Interviewer: The target is a bacterial NIF system FeS cluster assembly NifU C-terminal domain-containing protein: MYTIEDQIKDTIEKIRPFIQRDGGDVTFDSFENGIVYINMLGACEGCSMLNDTLEAGVGILLKEEVPGVIDVRLASEKNNPPLDDFRLEK

The starting minibinder is: PSARMVRLIRRIVRVARRLERKDPRLSKFGGEFIGALFAARRAGISSEEELRRILEELLREMERALAQ

Co-folded model of the target and the binder:
């Protein structure tokens, strides 16, 4: 059976060669409650505008291509929630 | 990114999907869009205005291909 997760992986595989050409990568991590978690490798240090735009671009691509995808987030957000900087206890 | 940039990205994605439906050999444009963002990184582009110009050029190319 061809699942939503299979569609996500197929979409990611289509874009990977274009990213790998420049030394980066994107990989599937998980799909939970309509949210796709991905890993992005080769992000530009000090290029927050480009990194934010890349995440948005991959997110919009997945949401448009795969019915049932509500949002796309970095896998680091599963293990290190966005409130981490505000609530650092280490 | 700005709302203007988000609207541009969404239009690029929607045109890319229409191209793929029309001619499967044109399925590469989704990847070329993402690749253009990575190429901008390598070129040292740091302004949203410069990035927008690059993406608008890509969109025009895609729309021409859709019209054929």
């Amino acid at each position: 059976m061809y699942t939503i997760e299979d569609q996500i992986k197929d979409t990611i595989e289509k874009i990977r060669p274009f990213i790998q050409r420049d030394g980066g990568d994107v990989t599937f991590d998980s799909f939970e409650n309509g949210i796709v978690y991905i890993n992005m490798l080769g992000a530009c240090e000090g290029c927050s505008m480009l990194n934010d735009t890349l995440e948005a671009g991959v997110g919009i691509l997945l949401k448009e291509e795969v019915p049932g995808v509500i949002d796309v987030r970095l896998a680091s957000e599963k293990n290190n929630p966005p409130l981490d900087d505000f609530r650092l206890e280490k | 990114p700005s709302a203007r940039m988000v609207r541009l990205i969404r239009r690029i994605v929607r045109v890319a999907r229409r191209l793929e439906r029309k001619d499967p050999r044109l399925s590469k444009f989704g990847g070329e869009f993402i690749g253009a963002l990575f190429a901008a990184r390598r070129a040292g582009i740091s302004s949203e205005e410069e990035l927008r110009r690059i993406l608008e050029e890509l969109l025009r190319e895609m729309e021409r291909a859709l019209a054929q």

Every structure and effect on binding discussed here comes from computation rather than experiment. What does I9L do to the binder?

Designer: It is expected to help, and becomes the reference. In the first helix, Ile9 rests against the target's Ile60, whereas leucine also reaches Ala56. Its different branching probably fits this nonpolar patch better.

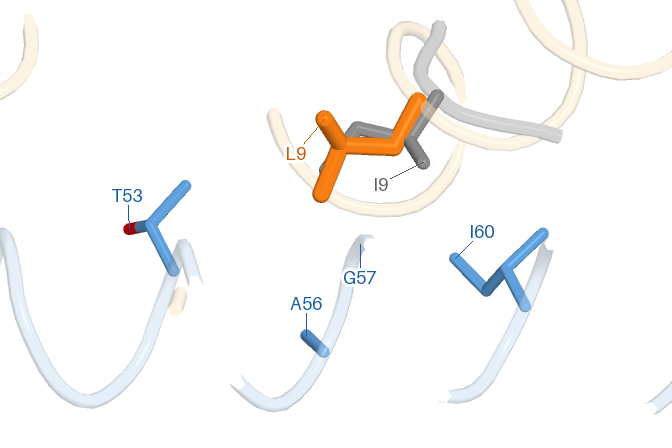
I9L beside target Thr53, Ala56, Gly57 and Ile60, with the old side chain gray, the new one orange and target residues blue. Here and below, any dashes link polar atoms that lie close in one sampled model; a bond that most other predictions lack is treated as absent in the text.

Interviewer: What about G31M, in the second helix?

Designer: The modelled interface deteriorates, so glycine stays. Gly31 only grazes target Ile15 and Phe18. Methionine presses against both, plus Lys14 and Leu61, but other contacts disappear, including binder Glu20's salt bridge to target Lys14. The added bulk may disturb a close fit.

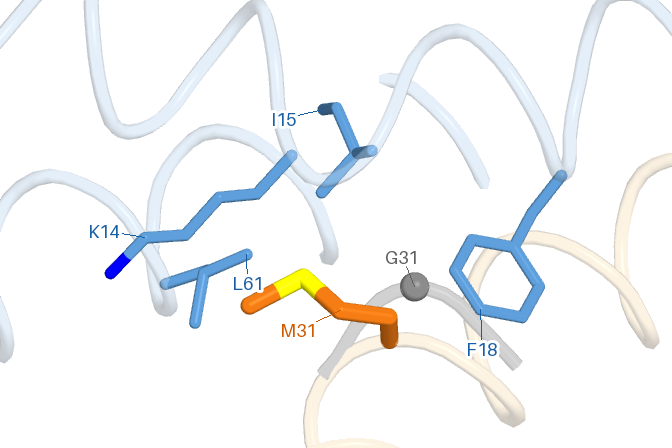
G31M with target Lys14, Ile15, Phe18 and Leu61.

Interviewer: And G35W, a turn further along?

Designer: It comes out behind in the prediction. Gly35 lies near target Phe18 and Asp22, and tryptophan settles against Phe18 and Arg21. However, binder Glu32 loses target Phe18, and binder Ile34 loses target Gly57 and Val58, suggesting that the ring displaces its neighbors.

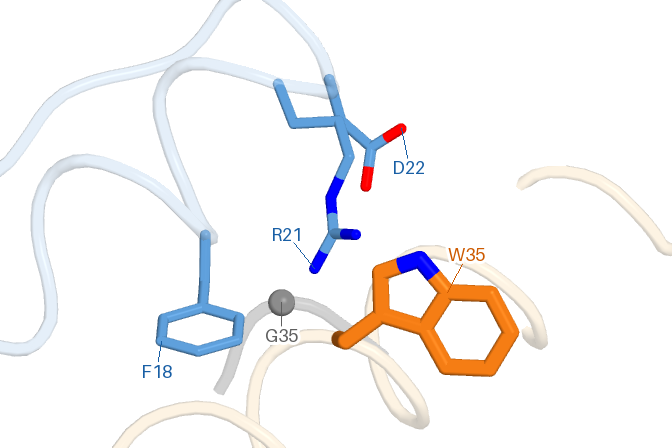
G35W with target Phe18, Arg21 and Asp22.

Interviewer: How does R41Q fare?

Designer: It is favored by the calculation and joins I9L in the reference. Both side chains at this second-helix position lie against target Ala43, Cys44 and Leu50, though glutamine gives up arginine's hydrogen bond to the Gly42 backbone. This largely nonpolar patch may prefer an uncharged partner.

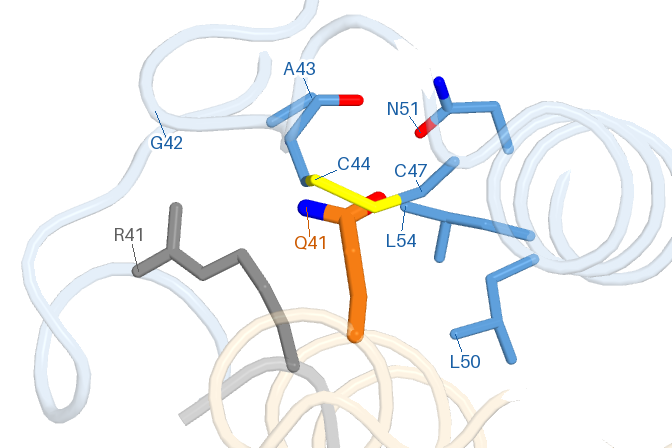
R41Q with target Gly42, Ala43, Cys44 and Leu50.

Interviewer: What happens with A39W and A40L together?

Designer: The pair is expected to hurt and is dropped. In the second helix, Trp39 leans on target Asp22, which alanine only brushed, while position 40 still scarcely reaches target Leu50. A bulky ring may be a poor neighbor for a carboxylate, but the two effects cannot be separated.

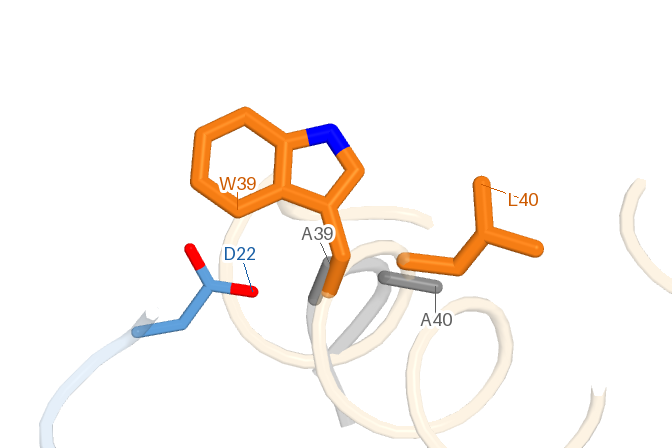
A39W and A40L with target Asp22.

Interviewer: And K28F?

Designer: That variant is expected to be a weaker binder, so Lys28 stays. Phenylalanine turns a marginal contact between the second helix and target Phe18 into proper packing, while binder Arg14 loses its salt bridge to target Glu64. These changes do not clearly explain the result.

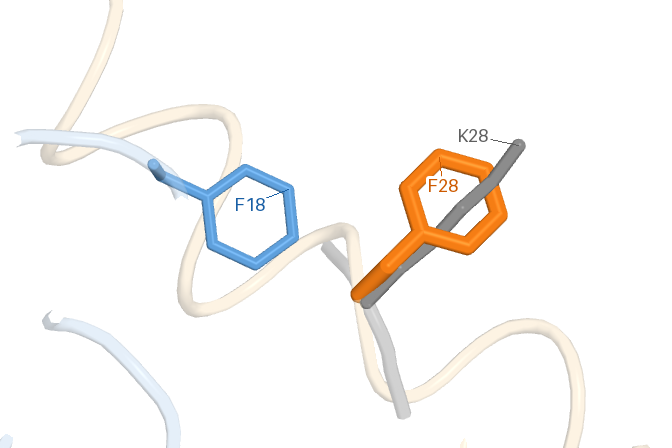
K28F with target Phe18.

Interviewer: What does G30F do?

Designer: The prediction is essentially unchanged, and the reference keeps glycine. Gly30, in the second helix, hardly meets target Ile15 and Leu61. Phenylalanine lies against Leu61 and Glu65, but binder Glu32 loses its salt bridge to target Arg21. Gain and loss may cancel.

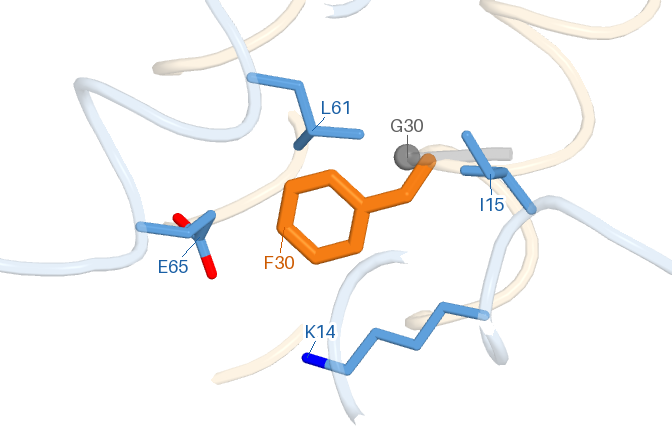
G30F with target Lys14, Ile15, Leu61 and Glu65.

Interviewer: How about G30W with G31Y?

Designer: The modelled interface deteriorates sharply. Where the glycines made only glancing contact, Trp30 meets target Leu61, and Tyr31 meets target Lys14, Ile15, Phe18 and Leu61. Binder Glu32 again loses its salt bridge. Crowding at position 31 would agree with G31M, although tryptophan may contribute.

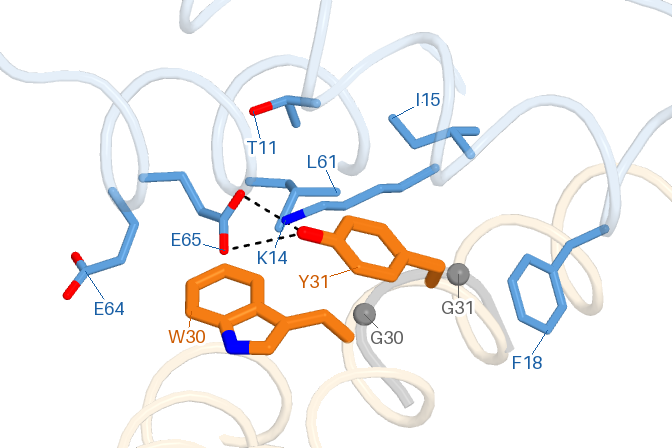
G30W and G31Y with target Lys14, Ile15, Phe18 and Leu61.

Interviewer: What about Q41L?

Designer: It comes out level in the prediction, so Gln41 remains. Leucine keeps target Leu50 and trades Ala43 and Cys44 for Asn51 and Leu54. Apparently either a polar or a nonpolar uncharged side chain can serve here.

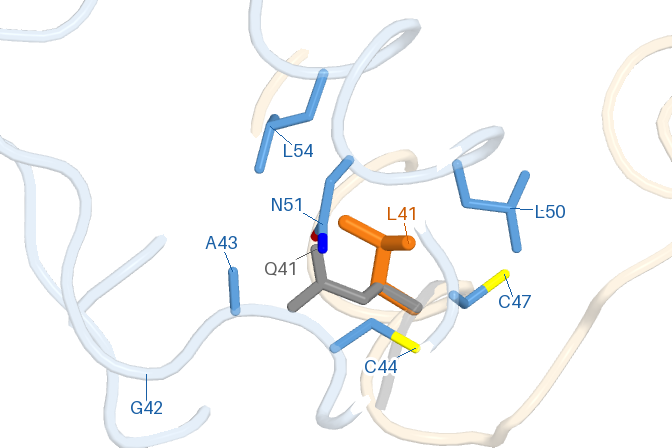
Q41L with target Ala43, Cys44, Leu50, Asn51 and Leu54.

Interviewer: And R14H, in the first helix?

Designer: It is expected to make little difference and is not kept. Arginine's salt bridge with target Glu64 gives way to simple packing by histidine on the same residue, which suggests this particular charge pair is dispensable.

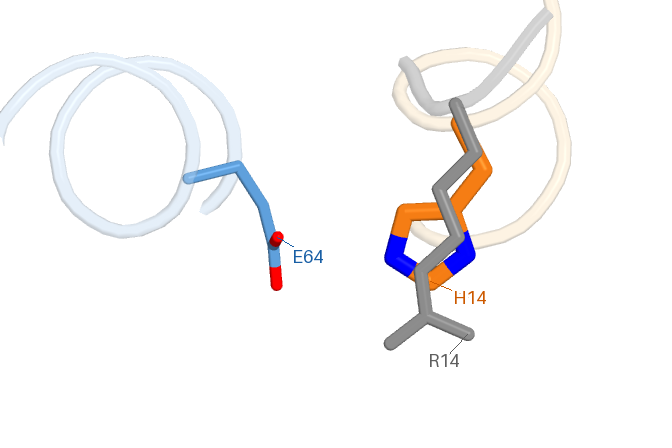
R14H with target Glu64.

Interviewer: What comes of V6L with R17K?

Designer: The calculation finds little change, so the reference stands. In the first helix, Leu6 is as peripheral as valine, just skimming target Ala56 and Ile60. Lys17 loses arginine's contacts with target Glu65 but preserves the salt bridge and backbone hydrogen bond to Glu64. That may be all this position needs.

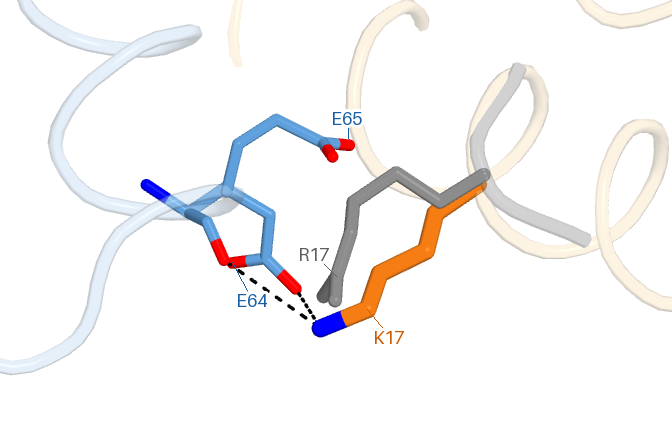
R17K with target Glu64 and Glu65.

Interviewer: And R17H with R42L?

Designer: This variant is disfavored by the calculation. His17 hardly reaches target Glu64 and Glu65, giving up both salt bridges and the hydrogen bond. In the second helix, Leu42 cannot make arginine's hydrogen bond to the backbone of target Asp22. Either mutation could be responsible, and neither is kept.

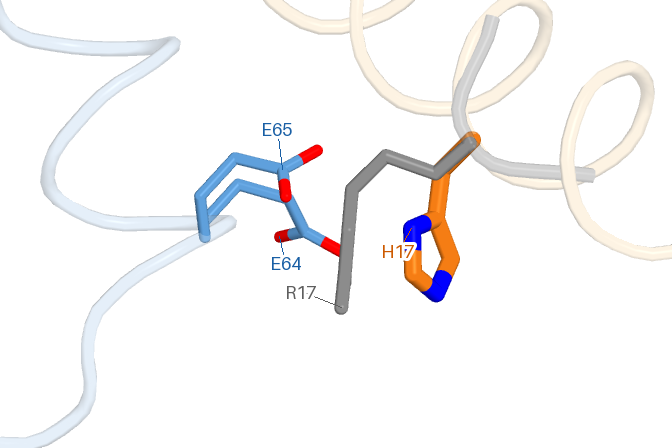
R17H with target Glu64 and Glu65.

Interviewer: How do R25D and Q41K fare?

Designer: Together they are expected to hurt. Position 25, in a binder loop, has no consistent target contact before or after. Lys41 touches target Ala43, Cys44 and Leu50, as glutamine does. Returning a positive charge to that patch may be costly, though the loop's charge reversal could also matter.

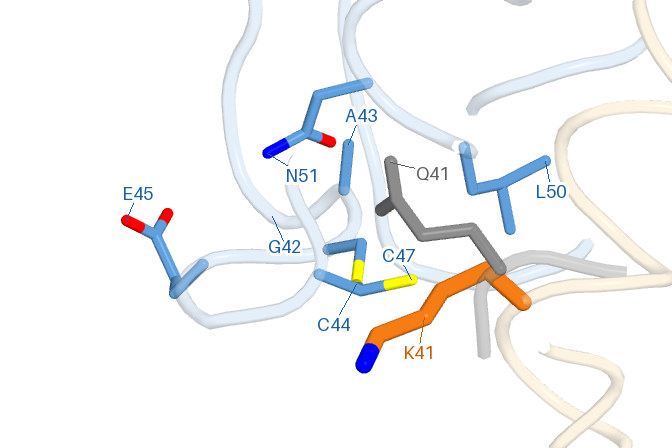
Q41K with target Ala43, Cys44 and Leu50.

Interviewer: What about L9V with Q41R?

Designer: That variant is expected to be a much weaker binder. The shorter Val9 holds target Ile60 but loses Ala56, and binder Pro1 loses target Thr53 and Ala56. Arg41 keeps glutamine's partners and regains the hydrogen bond to target Gly42. Both mutations run against earlier gains, so both plausibly contribute.

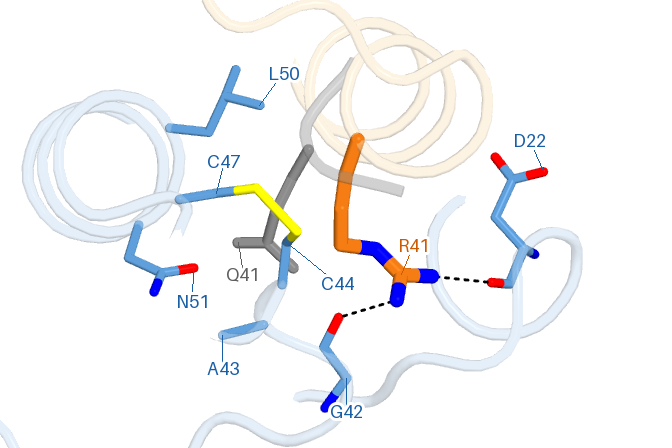
Q41R with target Gly42, Ala43, Cys44 and Leu50.

Interviewer: And R17Y?

Designer: It falls behind in the prediction, so arginine stays. Tyrosine only brushes target Glu64, losing the backbone hydrogen bond and the salt bridges to Glu64 and Glu65. Binder Arg14 loses its bridge too. This single mutation supports the idea that the acidic patch wants a positive charge at position 17.

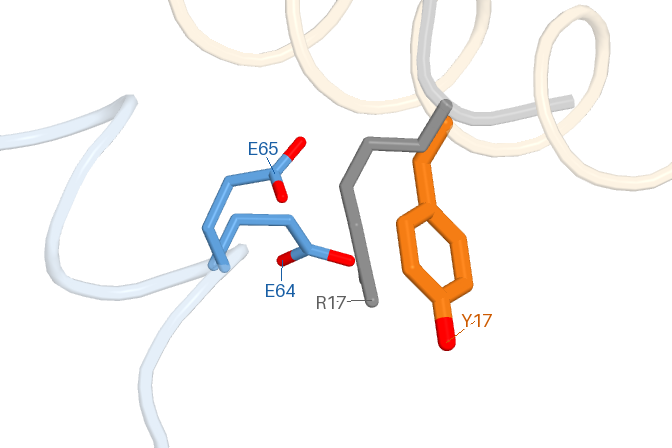
R17Y with target Glu64 and Glu65.

Interviewer: What do V13A and K28R do?

Designer: The modelled interface improves, and both enter the reference. Ala13, in the first helix, keeps valine's contacts with target Ile60, Leu61 and Glu64, while Arg28, like lysine, only grazes target Phe18. Binder Ile34 and Phe38 gain target Leu61 and Leu54, respectively, although binder Arg17 loses its hydrogen bond and its bridge to target Glu65. A smaller residue 13 might let the helices settle closer, but neither mutation is assessed alone.

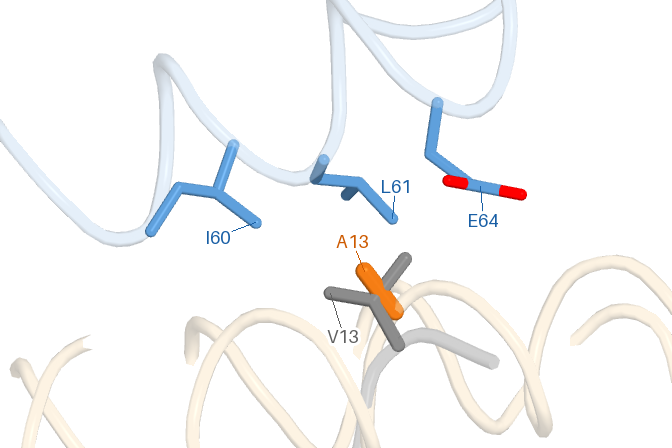
V13A with target Ile60, Leu61 and Glu64.

Interviewer: Which design is best overall?

Designer: The one carrying I9L, V13A, K28R and R41Q, which comes out far ahead of the start and has a confidently predicted interface: PSARMVRLLRRIARVARRLERKDPRLSRFGGEFIGALFAAQRAGISSEEELRRILEELLREMERALAQ

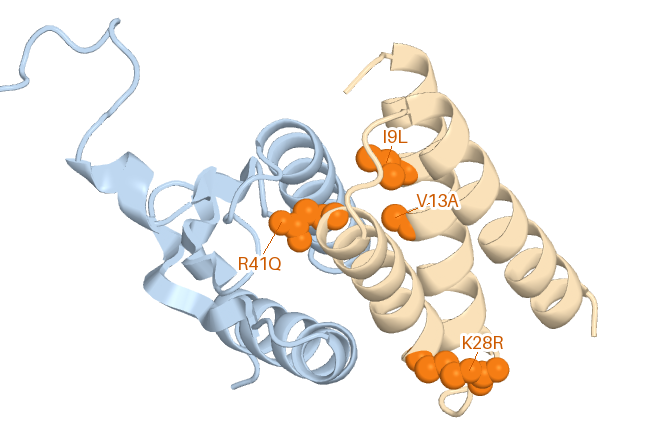
The final complex, with the target pale blue, the binder pale orange and side chains that differ from the start as orange spheres.

Interviewer: So what does this target want from a binder?

Designer: The predictions favor a nonpolar face across two helices. On the first, Leu9 and Ala13 cover target Ala56, Ile60 and Leu61, with leucine preferred to isoleucine at position 9. On the second, Phe33, Ile34, Leu37 and Phe38, none of them varied, cover target Ile15, Ile19, Leu54, Val58 and Leu61.

At the edges, the predictions favor an uncharged glutamine or leucine at binder position 41 and an arginine or lysine at 17 to pair with target Glu64. Positions 14 and 30 tolerate some change. They argue against bulky replacements for Gly31 and Gly35, phenylalanine at 28, and enlarging 39 and 40 together, even though each adds contact with the target.